Client: This site on the ribosome maturation factor RimM mixes hydrophobic side chains with polar loops and charges of both signs. How can a minibinder cover the greasy parts while leaving the polar groups satisfied?

The target sequence is: MAEEKDTYSIDECYELGKIIKPHGLKGEVSIFLDVDYPEDYEEMDSVLVHLNGELVDFDIEQIRILPNKPKTALVKLATIDKIEQTEDLIGALLYLPLDVLPELGEKEFYYHEVIGFEVMDKTLGFISTIDSVYSFTEGSLLVLEYKGKEVLIPINDETIAEVDREKKILHVNLPDGLLDVYLS

The starting binder, 63 residues long, is: SPKEDIQEFLEFAKEFLEEPKEIAEEALEDEDDGDLDDYYEKQLKKAKRKIKIVEDLLEKLNQ

Co-folded model of the target and the binder:
């Protein structure tokens, strides 16, 4: 039916995180998920592990997000059944193909998606382009440079008016006079 | 008023930043997370710097 690609280049993928250390004696490892929404990956059924310059595909038998350690999951990779087999995996970078990213709601976006988007305010028009998104467990801040100042915009339904992926524009609602305070 | 709107926006941004700061501080105190110390040290430094930006703006707003 569907035929999957046997190999990927790094250019076809995004970096998901890395393998941190062994967990227990039966081949589980802890991994760091360097992503905005780690809970979106609880149903992940495979992952690419960067080994010796190649991306190696492993099926995932079990994965669970740890409630007490931010952005950390325990993973059982297929074929890795003993702690000794994890030794060469520790520290390896993890990737997923770009074509498997889930579609998001109209006002939602992945942080790598919006880097470089233009930011448009309803009153002020064009402000700047997005330098980065500062992400954490309960939310995110847009970070952009405006006339030498680092402007910080919380991401929520009030501040984000629209995400225009075709034009690469993020429409925002800023309080009148905010940028003047930054510049004073 | 515009001043009140700006103050609420900045206080909200500061409130957003306190969580990642506290998370990084707790992670750095956890003996089991030594492998991620470099990551959390960078996160803590980023959060503190951004909090200071917001605090300086709130101070300017109230002068």
């Amino acid at each position: 039916m569907a035929e999957e690609k046997d190999t990927y280049s790094i250019d076809e993928c995004y970096e998901l995180g890395k393998i941190i250390k062994p967990h227990g004696l039966k081949g589980e490892v802890s991994i760091f998920l360097d992503v905005d929404y780690p809970e979106d990956y609880e149903e992940m059924d495979s992952v690419l592990v960067h080994l010796n310059g190649e991306l190696v595909d492993f099926d995932i038998e079990q994965i669970r997000i740890l409630p007490n350690k931010p952005k950390t999951a325990l993973v059982k990779l297929a074929t890795i059944d003993k702690i000794e087999q994890t030794e060469d995996l520790i520290g390896a970078l993890l990737y997923l193909p770009l074509d498997v990213l889930p579609e998001l709601g109209e006002k939602e976006f992945y942080y790598h998606e919006v880097i470089g988007f233009e930011v448009m305010d309803k009153t002020l028009g064009f402000i700047s382009t997005i330098d980065s998104v500062y992400s954490f467990t309960e939310g995110s801040l847009l970070v952009l440079e405006y006339k030498g100042k680092e402007v910080l915009i919380p991401i929520n339904d009030e501040t984000i008016a629209e995400v225009d992926r075709e034009k690469k524009i993020l429409h925002v609602n800023l309080p009148d006079g905010l940028l003047d305070v930054y510049l004073s | 008023s515009p001043k009140e709107d700006i103050q609420e926006f900045l206080e909200f941004a500061k409130e957003f930043l306190e969580e990642p700061k506290e998370i990084a501080e707790e992670a750095l105190e956890d003996e089991d997370d030594g492998d991620l110390d470099d990551y959390y040290e960078k996160q803590l430094k980023k959060a503190k710097r951004k909090i200071k930006i917001v605090e300086d703006l709130l101070e300017k707003l109230n002068q």

Consultant: Judge each change against the running best, at first the starting design. All structures and binding outcomes here come from computation, not experiment.

Client: Can A13K, in the binder's first helix, be regarded as beneficial?

Consultant: No, it is predicted to be highly detrimental. A13 rests against target P154, and with lysine there the binder has no reliable modelled placement. The likely reason is that a long, charged side chain cannot fit where a methyl group sits.

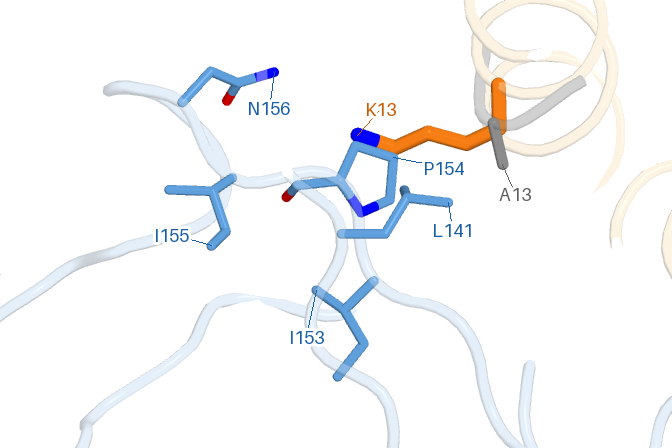
A13K laid onto the starting pose near target L141, P154 and N156, with the old side chain gray, the new one orange and target residues blue. These views use one predicted model apiece and draw its polar contacts as dashes; some don't hold up in repeat predictions, and the text doesn't count them.

Client: If the binder carried F9Y, would binding get stronger?

Consultant: No, it is expected to weaken. F9, on the first helix, nestles among target I153, P154, T159, L174, P175 and L178. Tyrosine keeps those neighbours, so the cost probably comes from putting a hydroxyl in a mostly nonpolar pocket.

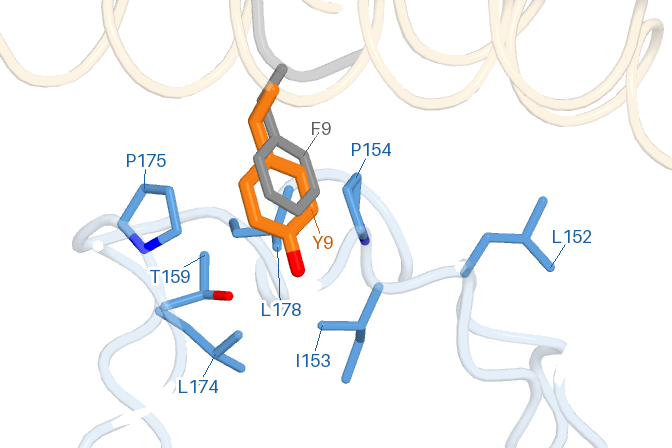
F9Y among target I153, P154, L174, P175 and L178.

Client: Tighter or looser binding after F12I/F16L/L17D/L57I?

Consultant: Much looser, by prediction. Binder positions 12 and 57 keep their partners, and L16 still lies against target F136, G139 and L141. But L17 packs against target Y134 and L141, whereas D17 hardly reaches the surface, and the binder's K50 loses its salt bridge to target E150. A carboxylate facing a hydrophobic patch is a plausible culprit, though this step does not isolate it.

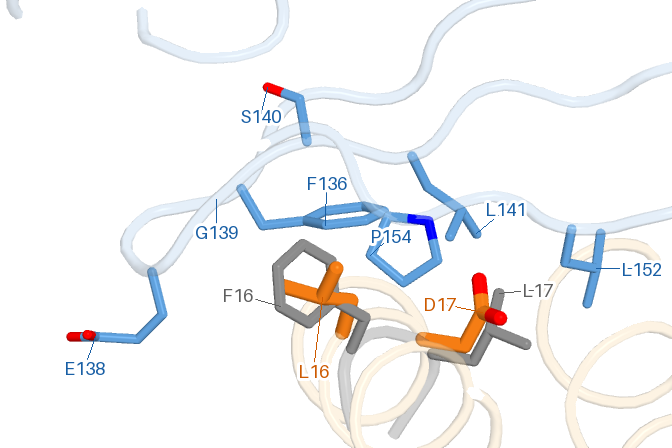
F16L and L17D beside target F136, G139, L141 and L152.

Client: Does F16Y/P20R/D30L/Y40E sacrifice binding strength?

Consultant: Yes, predicted strength falls. The binder's Y16 and R20 keep the old contacts around target F136, and L30, in the binder's loop, only grazes target N68. On the second helix, E40 gives up the tyrosine's packing against target P70. That may matter, but the blame cannot be divided.

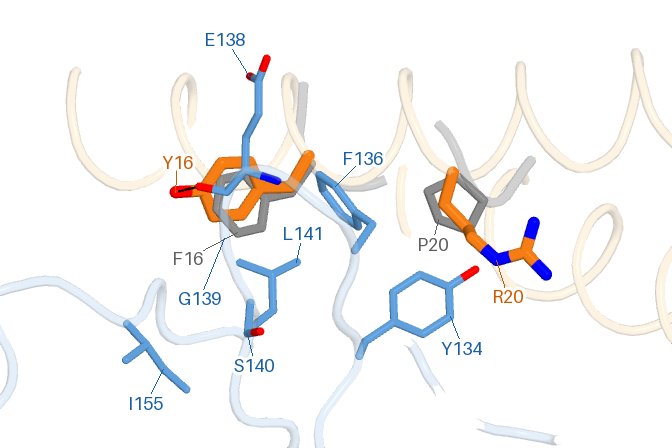
F16Y and P20R near target Y134, F136, G139 and L141.

Client: In the model, does F16V tighten or loosen the complex?

Consultant: Neither; modelled binding is about the same. Valine loses target F136 but retains G139, S140 and L141, suggesting that the aromatic ring is dispensable. The starting design remains the running best.

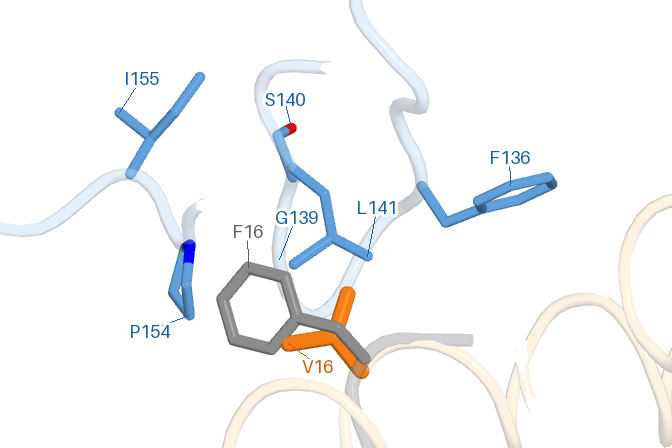
F16V beside target F136, G139, S140 and L141.

Client: Can K60Y be regarded as beneficial for engaging the target?

Consultant: No, it is detrimental in the predictions. K60, late in the second helix, sits near the like charge of target K149 but hydrogen-bonds to the backbone of target S184. Tyrosine still touches S184 while removing both the repulsion and the bond, so perhaps the bond counts for more.

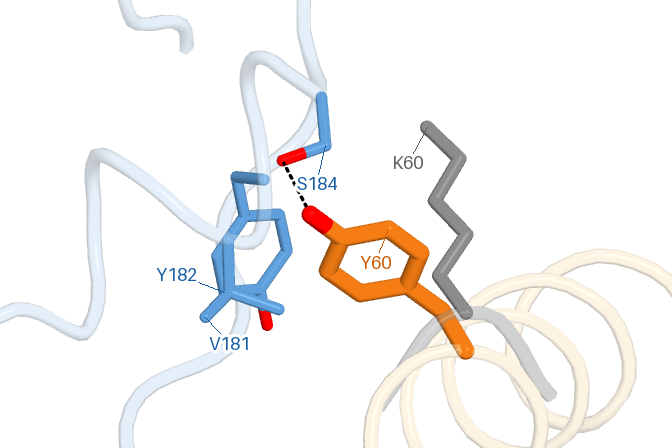
K60Y near target V181, Y182 and S184.

Client: Would binding get stronger with L17T/E19S/Q43R/K60L?

Consultant: No, it is predicted to weaken greatly. Beforehand, binder L17 covers target Y134 and L141, E19 lies near target E138, Q43 brushes target Y134, and K60 bonds to target S184. The variant has no dependable placement, so its contacts cannot tell us which change is responsible.

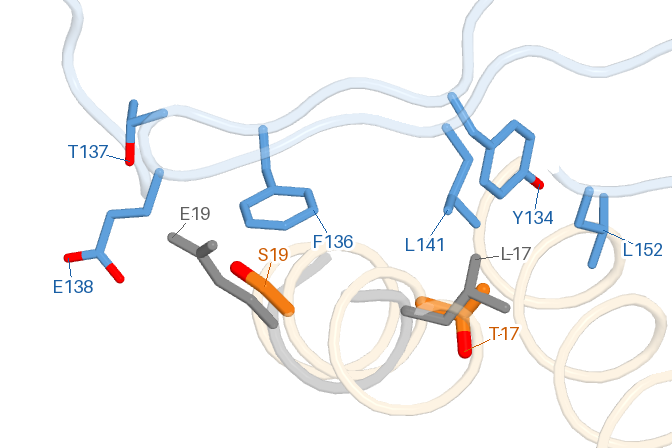
E19S and L17T with target Y134, F136, E138 and L141.

Client: Tighter or looser after F16I?

Consultant: Tighter, as computed, and F16I enters the running best. Isoleucine leaves target F136 and touches G139, S140 and L141, just as valine does, so the contacts alone do not explain the gain. Its extra carbon over valine may fill the space better.

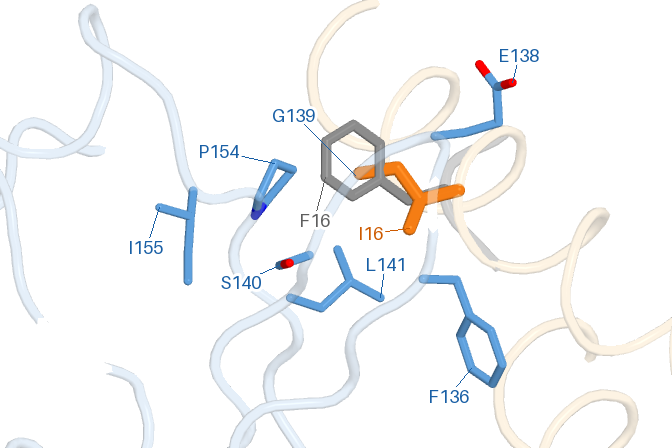
F16I beside target F136, G139, S140 and L141.

Client: Does Y40F sacrifice binding strength?

Consultant: Yes, in the model it does. In the running best, binder Y40 hydrogen-bonds to the backbone of target N68 and K69, while phenylalanine merely leans on target P70. The hydroxyl appears useful against this loop, where backbone groups offer it partners.

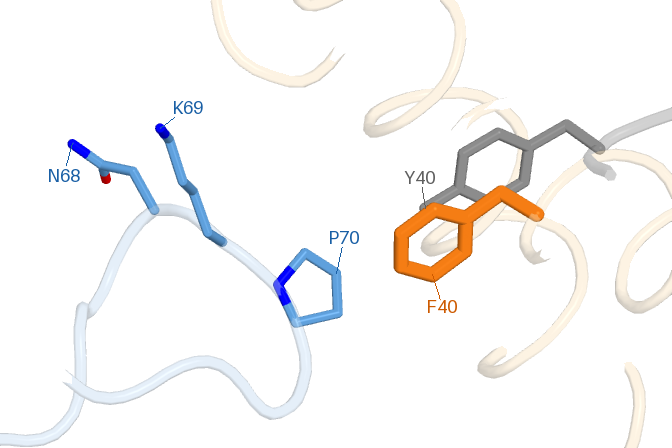
Y40F next to target N68, K69 and P70.

Client: Does L57S tighten or loosen the modelled complex?

Consultant: It loosens the modelled complex sharply. L57, on the second helix, packs against V181 and Y182 on a target helix. Serine scarcely reaches either, and is probably too short and polar to cover them.

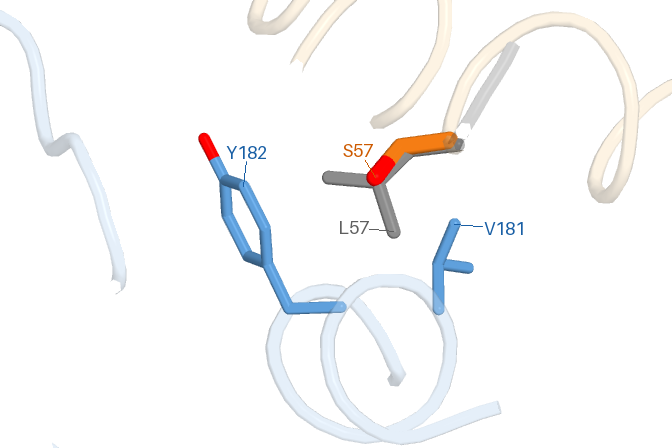
L57S facing target V181 and Y182.

Client: Can P20H be regarded as beneficial?

Consultant: Yes, it is predicted to be beneficial, and it joins F16I in the running best. Proline offers only packing against target Y134 and F136. Histidine keeps that, reaches target T137, and hydrogen-bonds to target Y134 and the backbone of E138 and G139. A ring that both donates and accepts hydrogen bonds seems well suited to this loop.

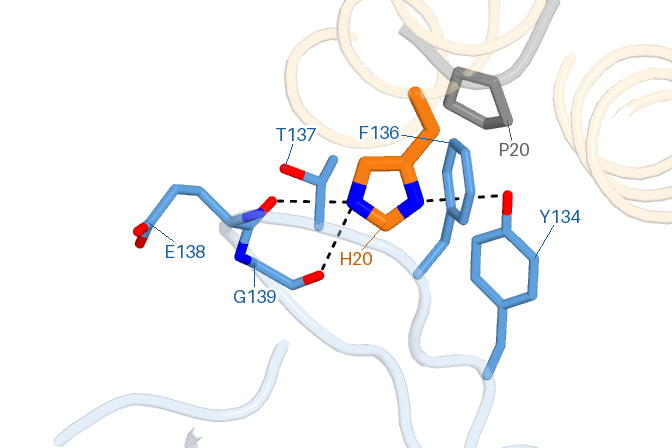
P20H among target Y134, F136, T137, E138 and G139.

Client: If the binder carried I23K/Q43K/K46Q/K50Y, would binding get stronger?

Consultant: Yes, it is expected to, and all four changes are carried forward. Binder Y50 stays against target Y134 and L152, trading lysine's salt bridge to target E150 for a hydrogen bond. K43 adds a bond to the backbone of target S135, and Q46 still touches target Y134. K23 retains target T137 but lets go of P70 and F136. The gain belongs to the group as a whole.

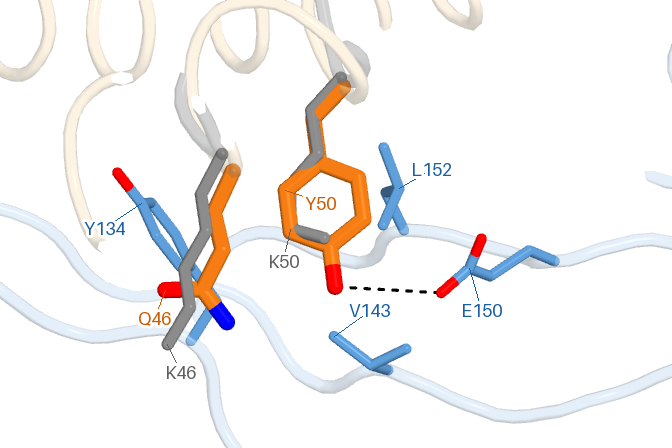
K50Y and K46Q near target Y134, V143, E150 and L152.

Client: Tighter or looser after I6E/I16L/K23R/Y39Q?

Consultant: Looser, by prediction. Binder I6 covers target P175, G177, L178 and V181; glutamate gains backbone hydrogen bonds there but loses P175 and V181. Q39 loses the tyrosine's contact with target F136, while L16 and R23 gain neighbours. Reduced hydrophobic cover may outweigh the additions, though no single change is isolated.

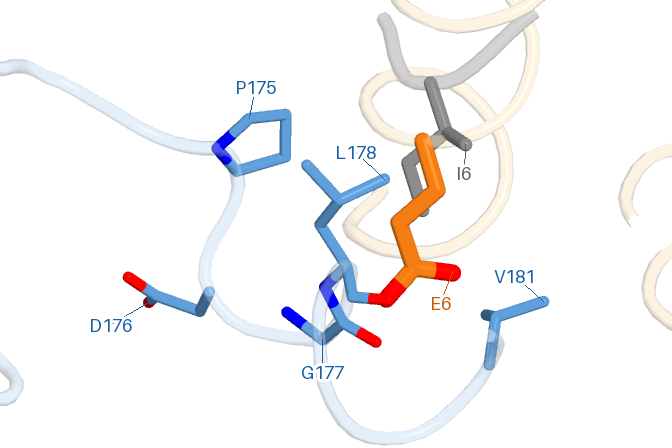
I6E beside target P175, G177, L178 and V181.

Client: Does Y50I sacrifice binding strength?

Consultant: Yes, computed strength drops. Isoleucine still meets target Y134 and L152 but cannot hydrogen-bond to E150, suggesting that packing is only part of tyrosine's job. The salt bridges from binder D30 and D33 to target K69 also disappear.

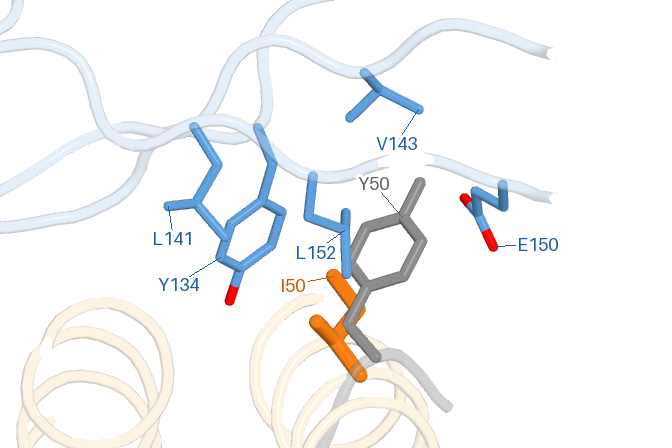
Y50I with target Y134, E150 and L152.

Client: In the model, does H20M tighten or loosen the complex?

Consultant: It loosens the predicted complex. Methionine stays against target Y134 and F136, but histidine's hydrogen bonds, which in the running best reach target Y134, T137, E138 and G139, are gone. Nonpolar bulk apparently cannot replace them.

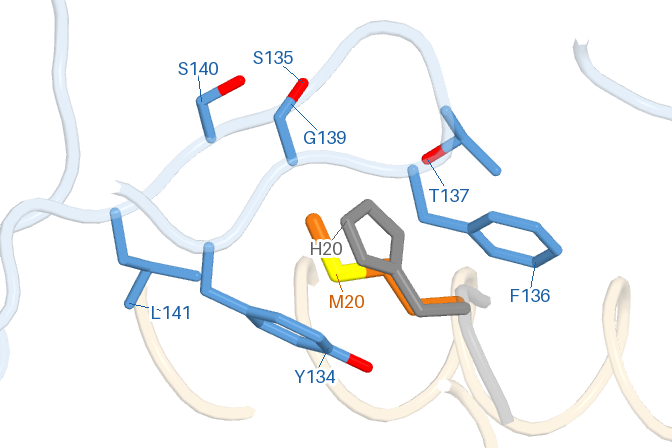
H20M near target Y134, F136, T137 and G139.

Client: Can H20K be regarded as beneficial?

Consultant: No, it is predicted to be strongly detrimental. Lysine lies along target Y134, S135 and F136, but of histidine's hydrogen bonds it keeps only the one to the G139 backbone. Binder K23 and A24 also lose their hold on this loop. A flexible, charged donor seems a poor substitute for the ring.

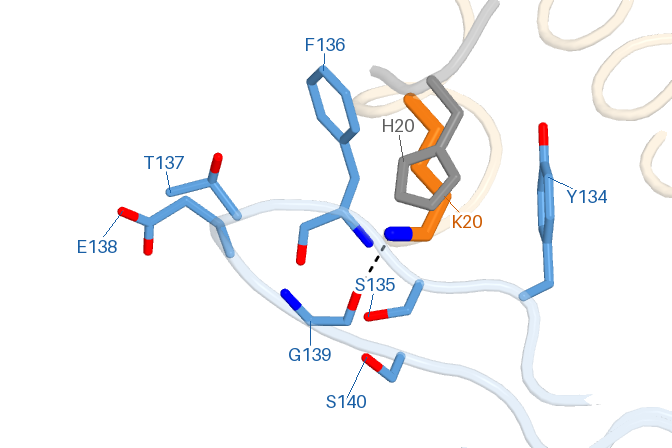
H20K beside target Y134, S135, F136 and G139.

Client: Would F12V/E26V/A27P/Y50F make binding stronger?

Consultant: No, modelled binding weakens. Binder F50 adds packing against target V143 but loses the hydrogen bond to E150. P27 loses alanine's backbone bond to target K69, V26 gives up a glancing touch on target N68, and V12 still meets target P154. The lost bonds or a proline in the helix could each contribute.

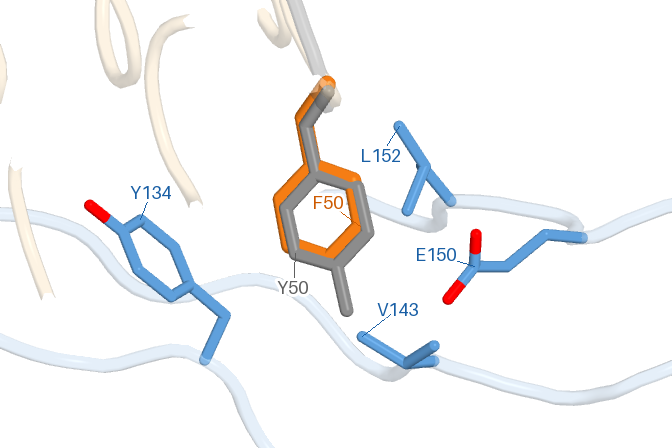
Y50F among target Y134, V143, E150 and L152.

Client: Tighter or looser after F12Y?

Consultant: Neither, really, in the predictions, so the running best keeps F12. Both rings rest on target P154, and the added hydroxyl finds no evident partner.

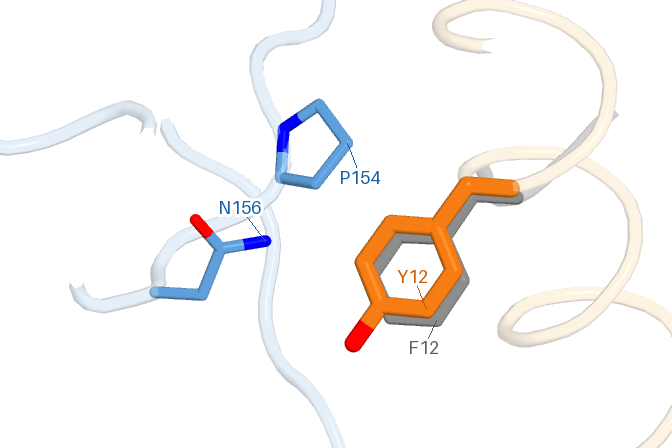
F12Y next to target P154 and N156.

Client: Which design comes out best overall?

Consultant: The one carrying F16I/P20H/I23K/Q43K/K46Q/K50Y. It is predicted to bind far better than the starting design, with a confidently modelled interface.

Its sequence is: SPKEDIQEFLEFAKEILEEHKEKAEEALEDEDDGDLDDYYEKKLKQAKRYIKIVEDLLEKLNQ

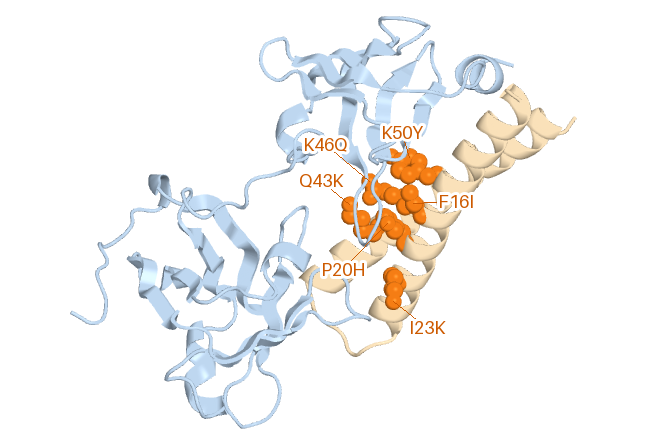
The whole final complex, with the target pale blue, the binder pale orange and side chains that differ from the start as orange spheres.

Client: So what does this target want from a binder?

Consultant: The predictions favor a hydrophobic core with well-placed hydrogen bonds around it. On the first helix, that means phenylalanine at 9 and a small alanine at 13 against target P154, with isoleucine at 16. Binder I6 and L17 probably help too, though that evidence comes from grouped changes. On the second helix, leucine at 57 covers target V181 and Y182.

For the polar parts, they favor histidine at 20 against target Y134 and the loop that follows, tyrosine at 40 by the loop around target P70, tyrosine at 50 reaching target E150, and lysine at 60 by target S184. Binder position 12 accepts either phenylalanine or tyrosine.

They argue against putting charge or a hydroxyl into the hydrophobic core, and against replacing those hydrogen-bonding side chains with ones that keep the packing but drop the bonds.